A minibinder against a PqqD family protein

The target is a PqqD family protein, or possibly one domain of it, from unclassified Zetaproteobacteria. Its sequence is: MPLPEHPEKIANLSSEELEGLDEVIYVRPDTGASFSLNLTAAAVLDLCDGKRSRTDIAGIIAGGTGGGTDMTRVCDDVDTILKQFVDCGLIRAAD

The binder has 71 residues and starts as: MNKELKPYVKKIIEAFRQILKMRKEGFSYKEYFYWLRKNYNVGIIYPYSDKMTEEELEEREEEYEEYIKKL

Backbone model:
């Protein structure tokens, strides 16, 4: 399944931060499925606004990690996260 | 989902326990991740989850066990 170029989080996701664990739980409203995301994955999902490209998202994540991280590694991680989001139905599939 | 976190945290704890069991049985991350979605209606999304050791997974499960005691 190809990744969307401008990932978009589905509407009406509910979420709760697990303070002290550095994780966020998201629940799909249609299935009740629950997903625990670490802070990196949660940041990626929050950036999925239907307007940012995958490269834009990776750039923001790389800047937030304090530099020194290989941009290729960050892009791979973002793509891996986005594939999981598609598989879990947390972002809309590509047109 | 602004009410009680305990049921969700408990499901995540059970998911980690199942991951550890399936890792010991030789299943890959993709296999037990798919199983969890189909059988527990739950997922764990980390950028490096397929590279975590059993020891790291055990530590994370224990952190959740401690967290639920504080809820």
């Amino acid at each position: 399944m190809p990744l969307p170029e401008h990932p978009e989080k589905i509407a009406n996701l509910s979420s709760e931060e697990l303070e002290g664990l550095d994780e966020v739980i998201y629940v799909r409203p249609d299935t009740g499925a629950s997903f625990s995301l670490n802070l990196t994955a949660a940041a990626v999902l929050d950036l999925c606004d239907g307007k940012r490209s995958r490269t834009d998202i990776a750039g923001i994540i790389a800047g937030g990690t304090g530099g020194g991280t290989d941009m290729t590694r960050v892009c791979d991680d973002v793509d891996t996260i986005l594939k999981q989001f598609v598989d879990c139905g947390l972002i809309r599939a590509a047109d | 989902m602004n009410k009680e976190l305990k049921p969700y945290v408990k499901k995540i704890i059970e998911a980690f326990r199942q991951i550890l069991k399936m890792r010991k049985e030789g299943f890959s991350y993709k296999e037990y991740f798919y199983w969890l979605r189909k059988n527990y209606n739950v997922g764990i999304i980390y950028p490096y989850s397929d590279k975590m050791t059993e020891e790291e997974l055990e530590e994370r499960e224990e952190e959740y066990e401690e967290y639920i005691k504080k809820l």

The target's site centers on a strand running from G32 to N38. On one side lie the hydrophobic L18, L21, I25 and V27, along with the acidic E23. On the other, a helix presents D77, I81, Q84, F85, D87 and C88. The binder pairs a short strand with the target's and surrounds it with three helices and their connecting loops.

All structures and binding effects here are computed, not measured. Each trial mutates the binder and is compared with the best design so far, the incumbent.

In the first trial, P47R+Y67S appears to disfavor binding strongly. The binder's P47, in the loop after its strand, rests against target T40, D77 and I81, while Y67, in the third helix, covers target L18 and L21. The variant cannot be placed on the target with confidence. Both mutations put polar groups in place of a packing ring, and either could be responsible.

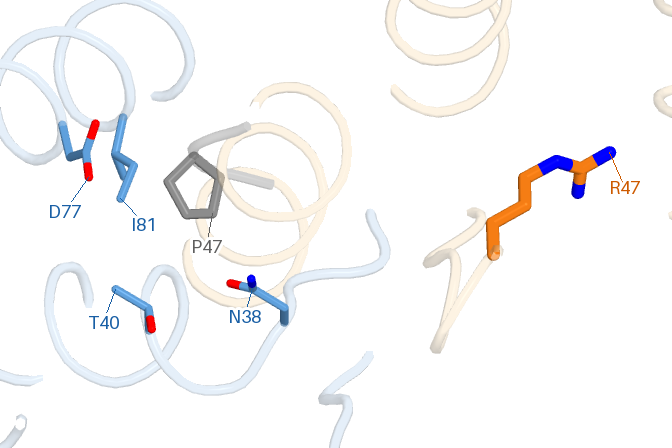
P47R near target N38, T40, D77 and I81, with the variant laid onto the earlier design's pose (old side chain gray, new one orange, target residues blue). Here and below, any dashes link polar atoms that lie close in one sampled model; the text counts only contacts that most of the models share.

I45H is evaluated next, and the prediction is strongly unfavorable. I45, on the binder's strand, packs against target F35, L37, Q84 and F85, and its backbone hydrogen bonds to target S36 and N38. With histidine, no reliable binding mode emerges. A flat, polar ring probably suits this largely hydrophobic pocket poorly.

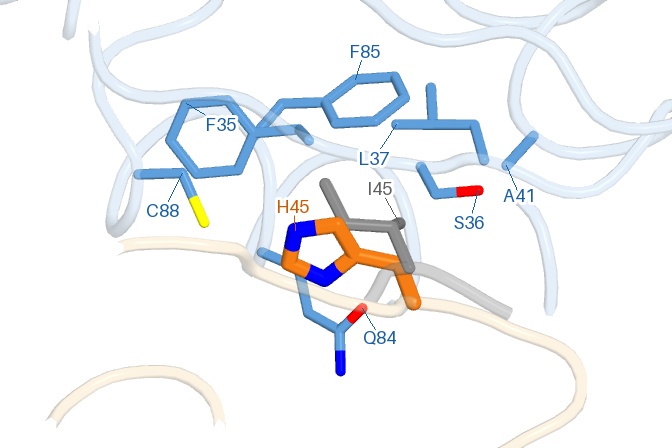
I45H among target F35, L37, Q84 and F85.

With Y67A, binding is probably looser than the incumbent's. Alanine removes the ring that covers target L18 and L21, and the binder's placement again becomes uncertain. This isolates position 67 and suggests that the two leucines need a sizeable partner.

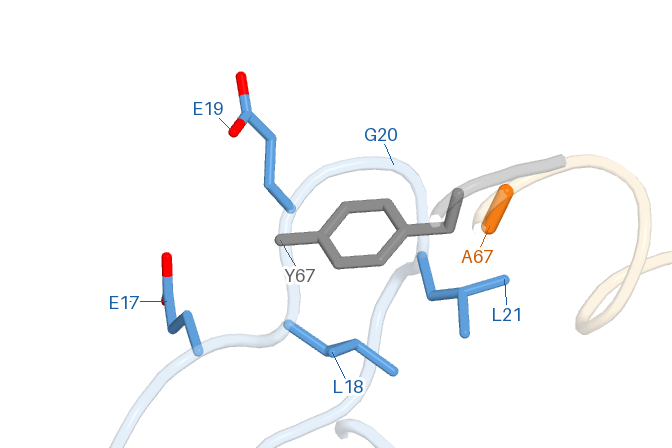
Y67A beside target L18 and L21.

Y8L+Y48N is predicted to enhance affinity, and the pair is carried forward. In the binder's first helix, L8 keeps the tyrosine's packing on target I25 and V27 but leaves S34. In the loop, N48 gives up packing and a hydrogen bond with target D77. Binder V9 now reaches target L18 and binder V42 meets target S34, although binder E4 comes near the like-charged target E16. The new packing may outweigh the losses, but neither mutation can be credited alone.

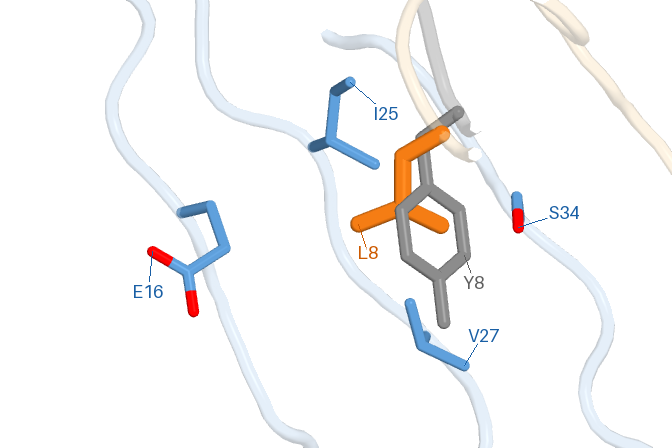
Y8L beside target I25, V27 and S34.

Taken together, V42Y+I44S appears to disfavor binding. Both positions lie on the binder's strand. Y42 trades valine's contact with target S34 for packing and a hydrogen bond at S36, while position 44 only grazes the target with either residue. Binder L8 loses target V27, I12 shifts from target S36 to I25, and Y46 loses a backbone hydrogen bond to target Q84. The larger ring may unsettle its neighbors, though serine could also contribute.

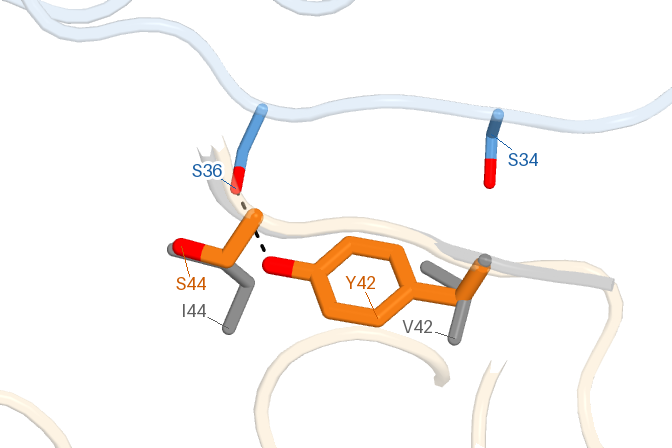
V42Y+I44S near target S34 and S36.

For I12V, the computed call is neutral, and the incumbent stays. This first-helix position packs on target S36 with either side chain. Binder L8 gains target E16 while V42 loses target S34, and the missing methyl group seems to matter little.

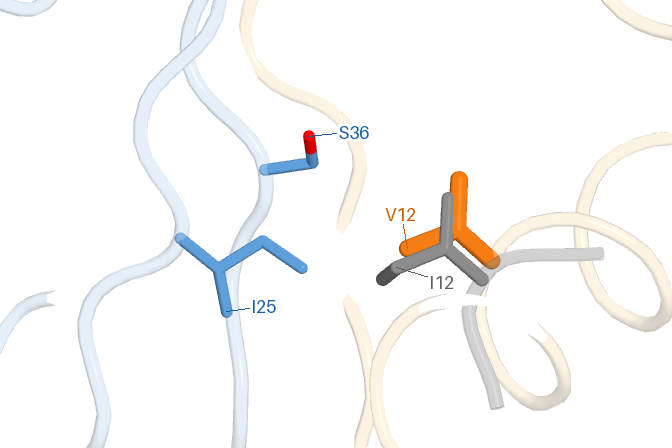
I12V near target I25 and S36.

With L8F, binding is probably indistinguishable from the incumbent's, so leucine remains. Phenylalanine covers the same target I25 and V27, suggesting that this patch accepts either hydrophobic shape. Small changes elsewhere may cancel: binder Y67 gains contact with target E19, and V9 loses target L18.

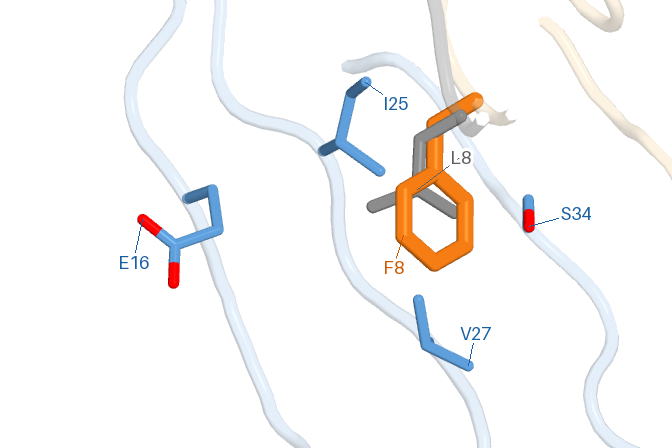
L8F against target I25 and V27.

Y46V+Y67F is predicted to reduce affinity. Y46, just past the binder's strand, hydrogen bonds to target E23 and packs on E23 and N38. Valine keeps only the backbone hydrogen bond to target Q84. F67 still covers target L18 and L21, so the contacts point toward position 46, without isolating it.

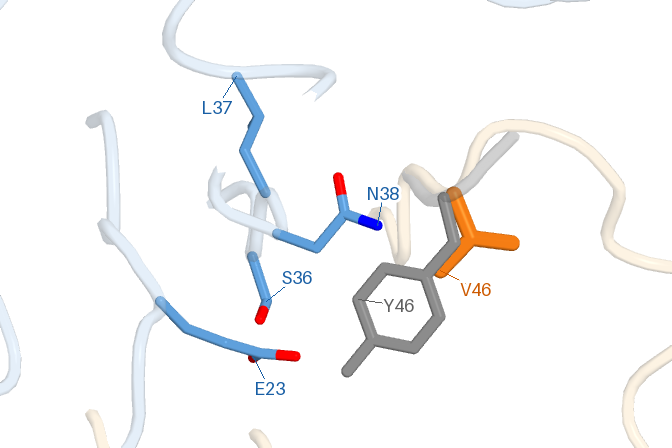
Y46V near target E23 and N38.

As a pair, R60F+Y64L appears to disfavor binding strongly. In the binder's third helix, R60 forms a salt bridge with target E23 and a hydrogen bond to the backbone of L21. Y64 packs on target L18, L21 and E23 and hydrogen bonds to E23 and S36. Both replacements scarcely reach the target. Charge pairing and ring packing vanish together, so their separate costs are unknown.

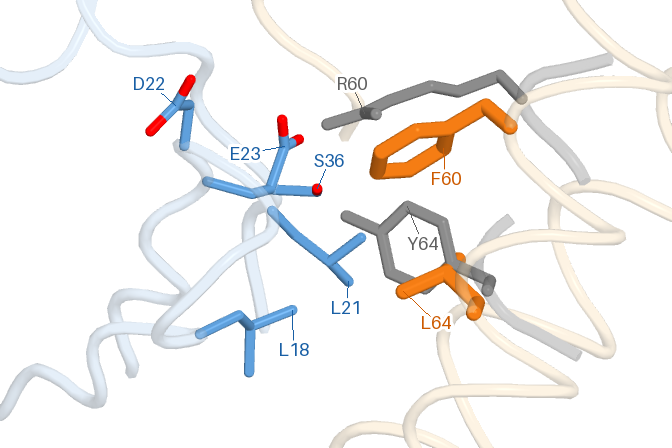
R60F+Y64L near target L18, L21, E23 and S36.

The prediction for E63Q is neutral, and it is not retained. Glutamate and glutamine alike only brush target L21 from the third helix, so the charge here probably contributes little.

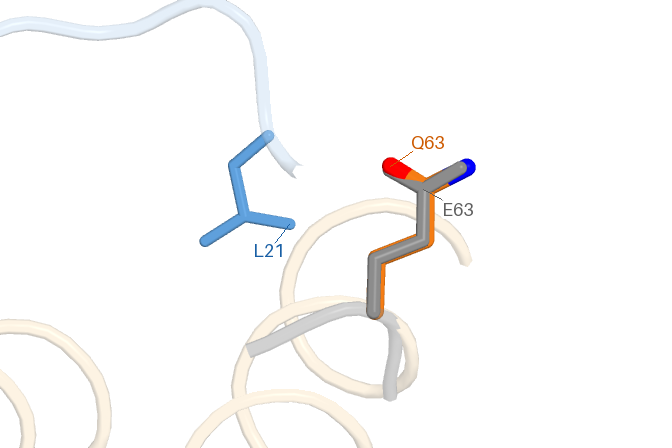
E63Q near target L21.

With Y64F, binding is probably tighter, and this variant becomes the incumbent. Removing the hydroxyl sacrifices hydrogen bonds to target E23 and S36 and the contact with L18, while the ring stays on L21 and E23. The contacts alone do not explain the gain. One possibility is that the hydroxyl's bonds did not repay the cost of stripping away its water.

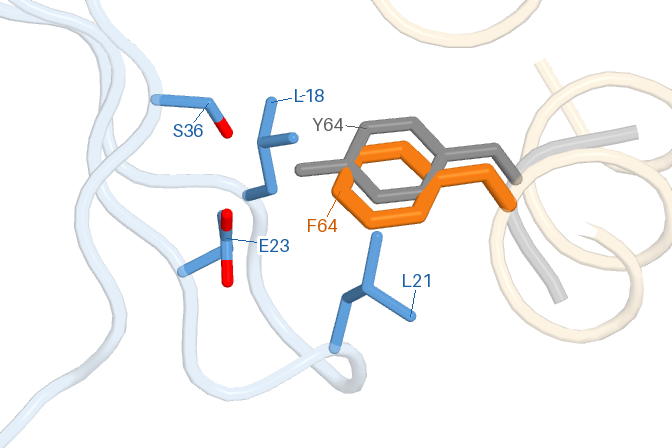
Y64F among target L18, L21, E23 and S36.

Y67R, compared with the new incumbent, is predicted to reduce affinity. Arginine keeps target L21 but loses L18, even though binder F64 picks up that leucine and binder S49 gains a hydrogen bond to target Q84. As with alanine, the likely shortcoming is poorer cover for the leucine pair.

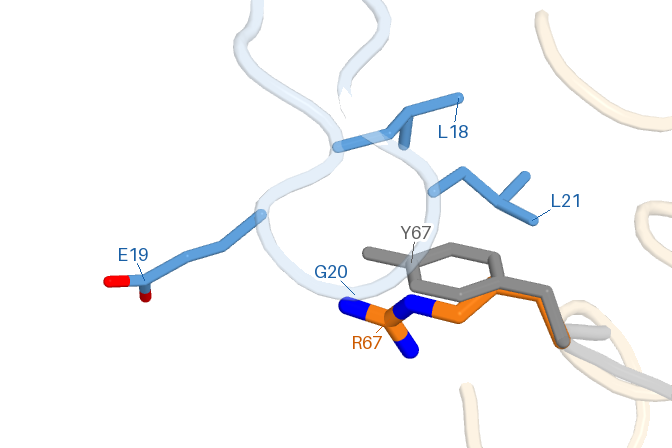
R67, introduced by Y67R, near target L18 and L21.

Taken on its own, F64E appears to disfavor binding strongly. The ring's packing on target L21 and E23 gives way to a complex that cannot be modelled with confidence. Glutamate removes hydrophobic surface and would put a negative charge beside target E23, both plausible penalties.

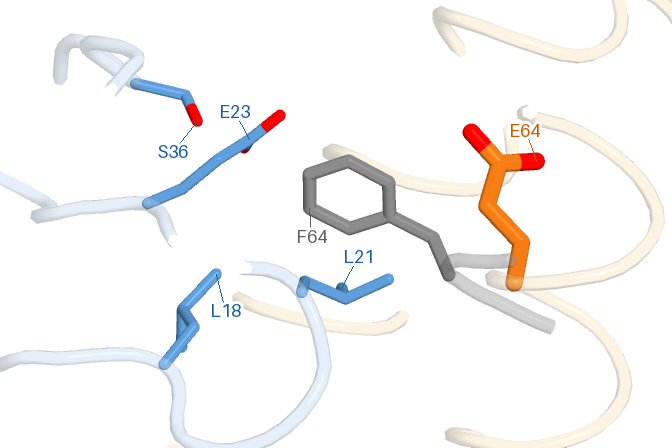
F64E near target L21 and E23.

For F33K, the computed call is favorable, and the mutation is kept. In the binder's second helix, phenylalanine packs on target C88, whereas lysine forms a salt bridge with the adjacent D87. Binder R37 also gains packing on target F35. This edge of the site seems better served by a complementary charge than by a ring.

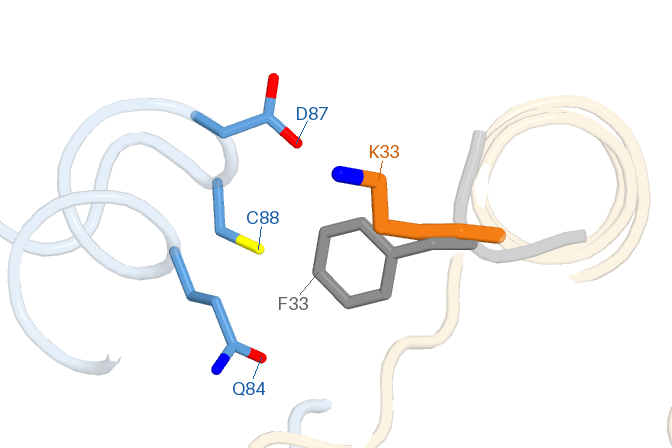
F33K near target D87 and C88.

With Y34R+Y67L, binding is probably looser. Binder Y34, in the second helix, lightly touches target D87, but arginine finds no lasting partner, and the neighboring K33 loses its salt bridge to D87. L67 still packs on target L18 and L21. The lost bridge may explain the decline, although the smaller side chain at 67 could share in it.

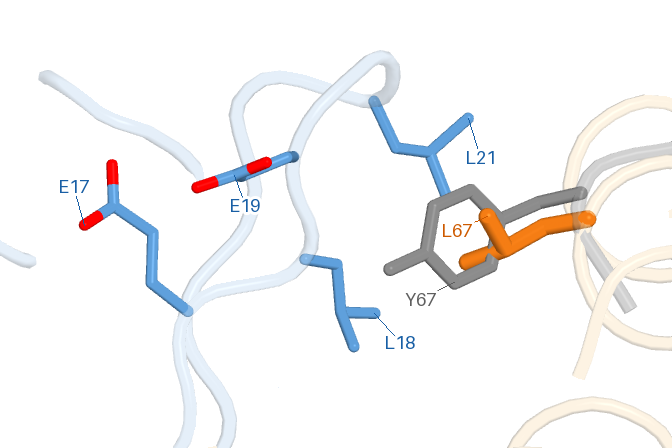
Y67L against target L18 and L21.

N41M+Y46V is predicted to reduce affinity sharply. In the loop before the binder's strand, methionine preserves packing on target A33 and backbone pairing with S34, but loses asparagine's hydrogen bond to the backbone of target T31. V46 loses target E23 and L37 while keeping N38 and Q84. Both trials containing Y46V fare poorly, which suggests a role for the tyrosine, though it is never changed alone.

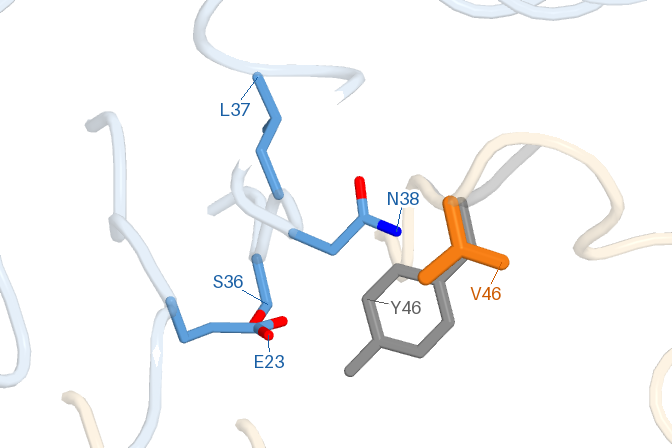
Y46V near target E23, L37 and N38.

By itself, V42L appears to disfavor binding strongly. Leucine still packs on target S34, but binder R37 loses its hydrogen bond to the backbone of target D87 and its packing on C88. Valine's compact, β-branched shape suits a strand and may hold the neighboring elements in position, an inference that also fits the earlier result with tyrosine.

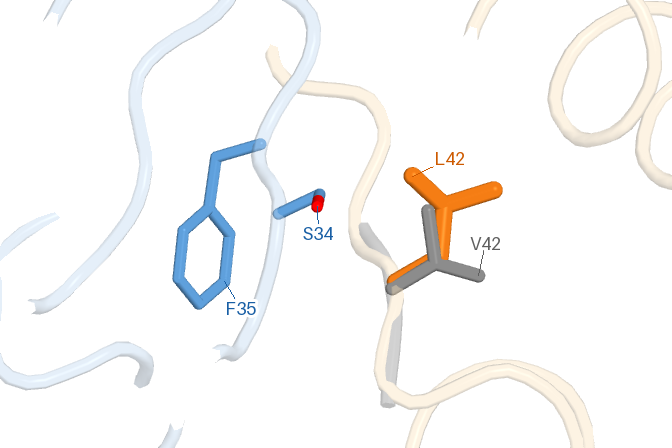
V42L beside target S34 and F35.

The best design overall carries Y8L+F33K+Y48N+Y64F. It is predicted to bind far better than the start, with a confidently modelled interface. Its sequence is: MNKELKPLVKKIIEAFRQILKMRKEGFSYKEYKYWLRKNYNVGIIYPNSDKMTEEELEEREEEFEEYIKKL

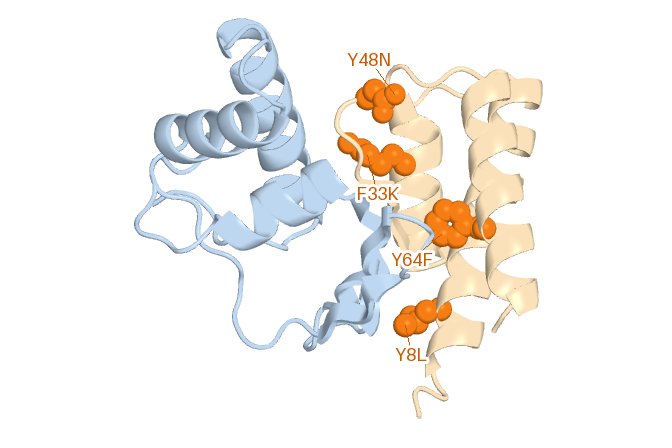
The final complex, with the target pale blue, the binder pale orange and the side chains that differ from the start as orange spheres.

The predictions favor a binder that pairs its strand with target S34 and S36, with compact valine at 42 and isoleucine at 45 filling the pocket formed by target F35, L37 and F85. They favor hydrophobic cover for target L18 and L21, best supplied here by phenylalanine at 64 and tyrosine at 67, and lysine at 33 opposite target D87. Binder N41, Y46, P47 and R60 also appear worth keeping, though the evidence comes only from paired mutations. Position 8 accepts leucine or phenylalanine, and positions 12 and 63 tolerate conservative changes. The changes to avoid, by these predictions, are a polar ring at 45, a larger residue at 42, an acid at 64, and a small or charged side chain at 67.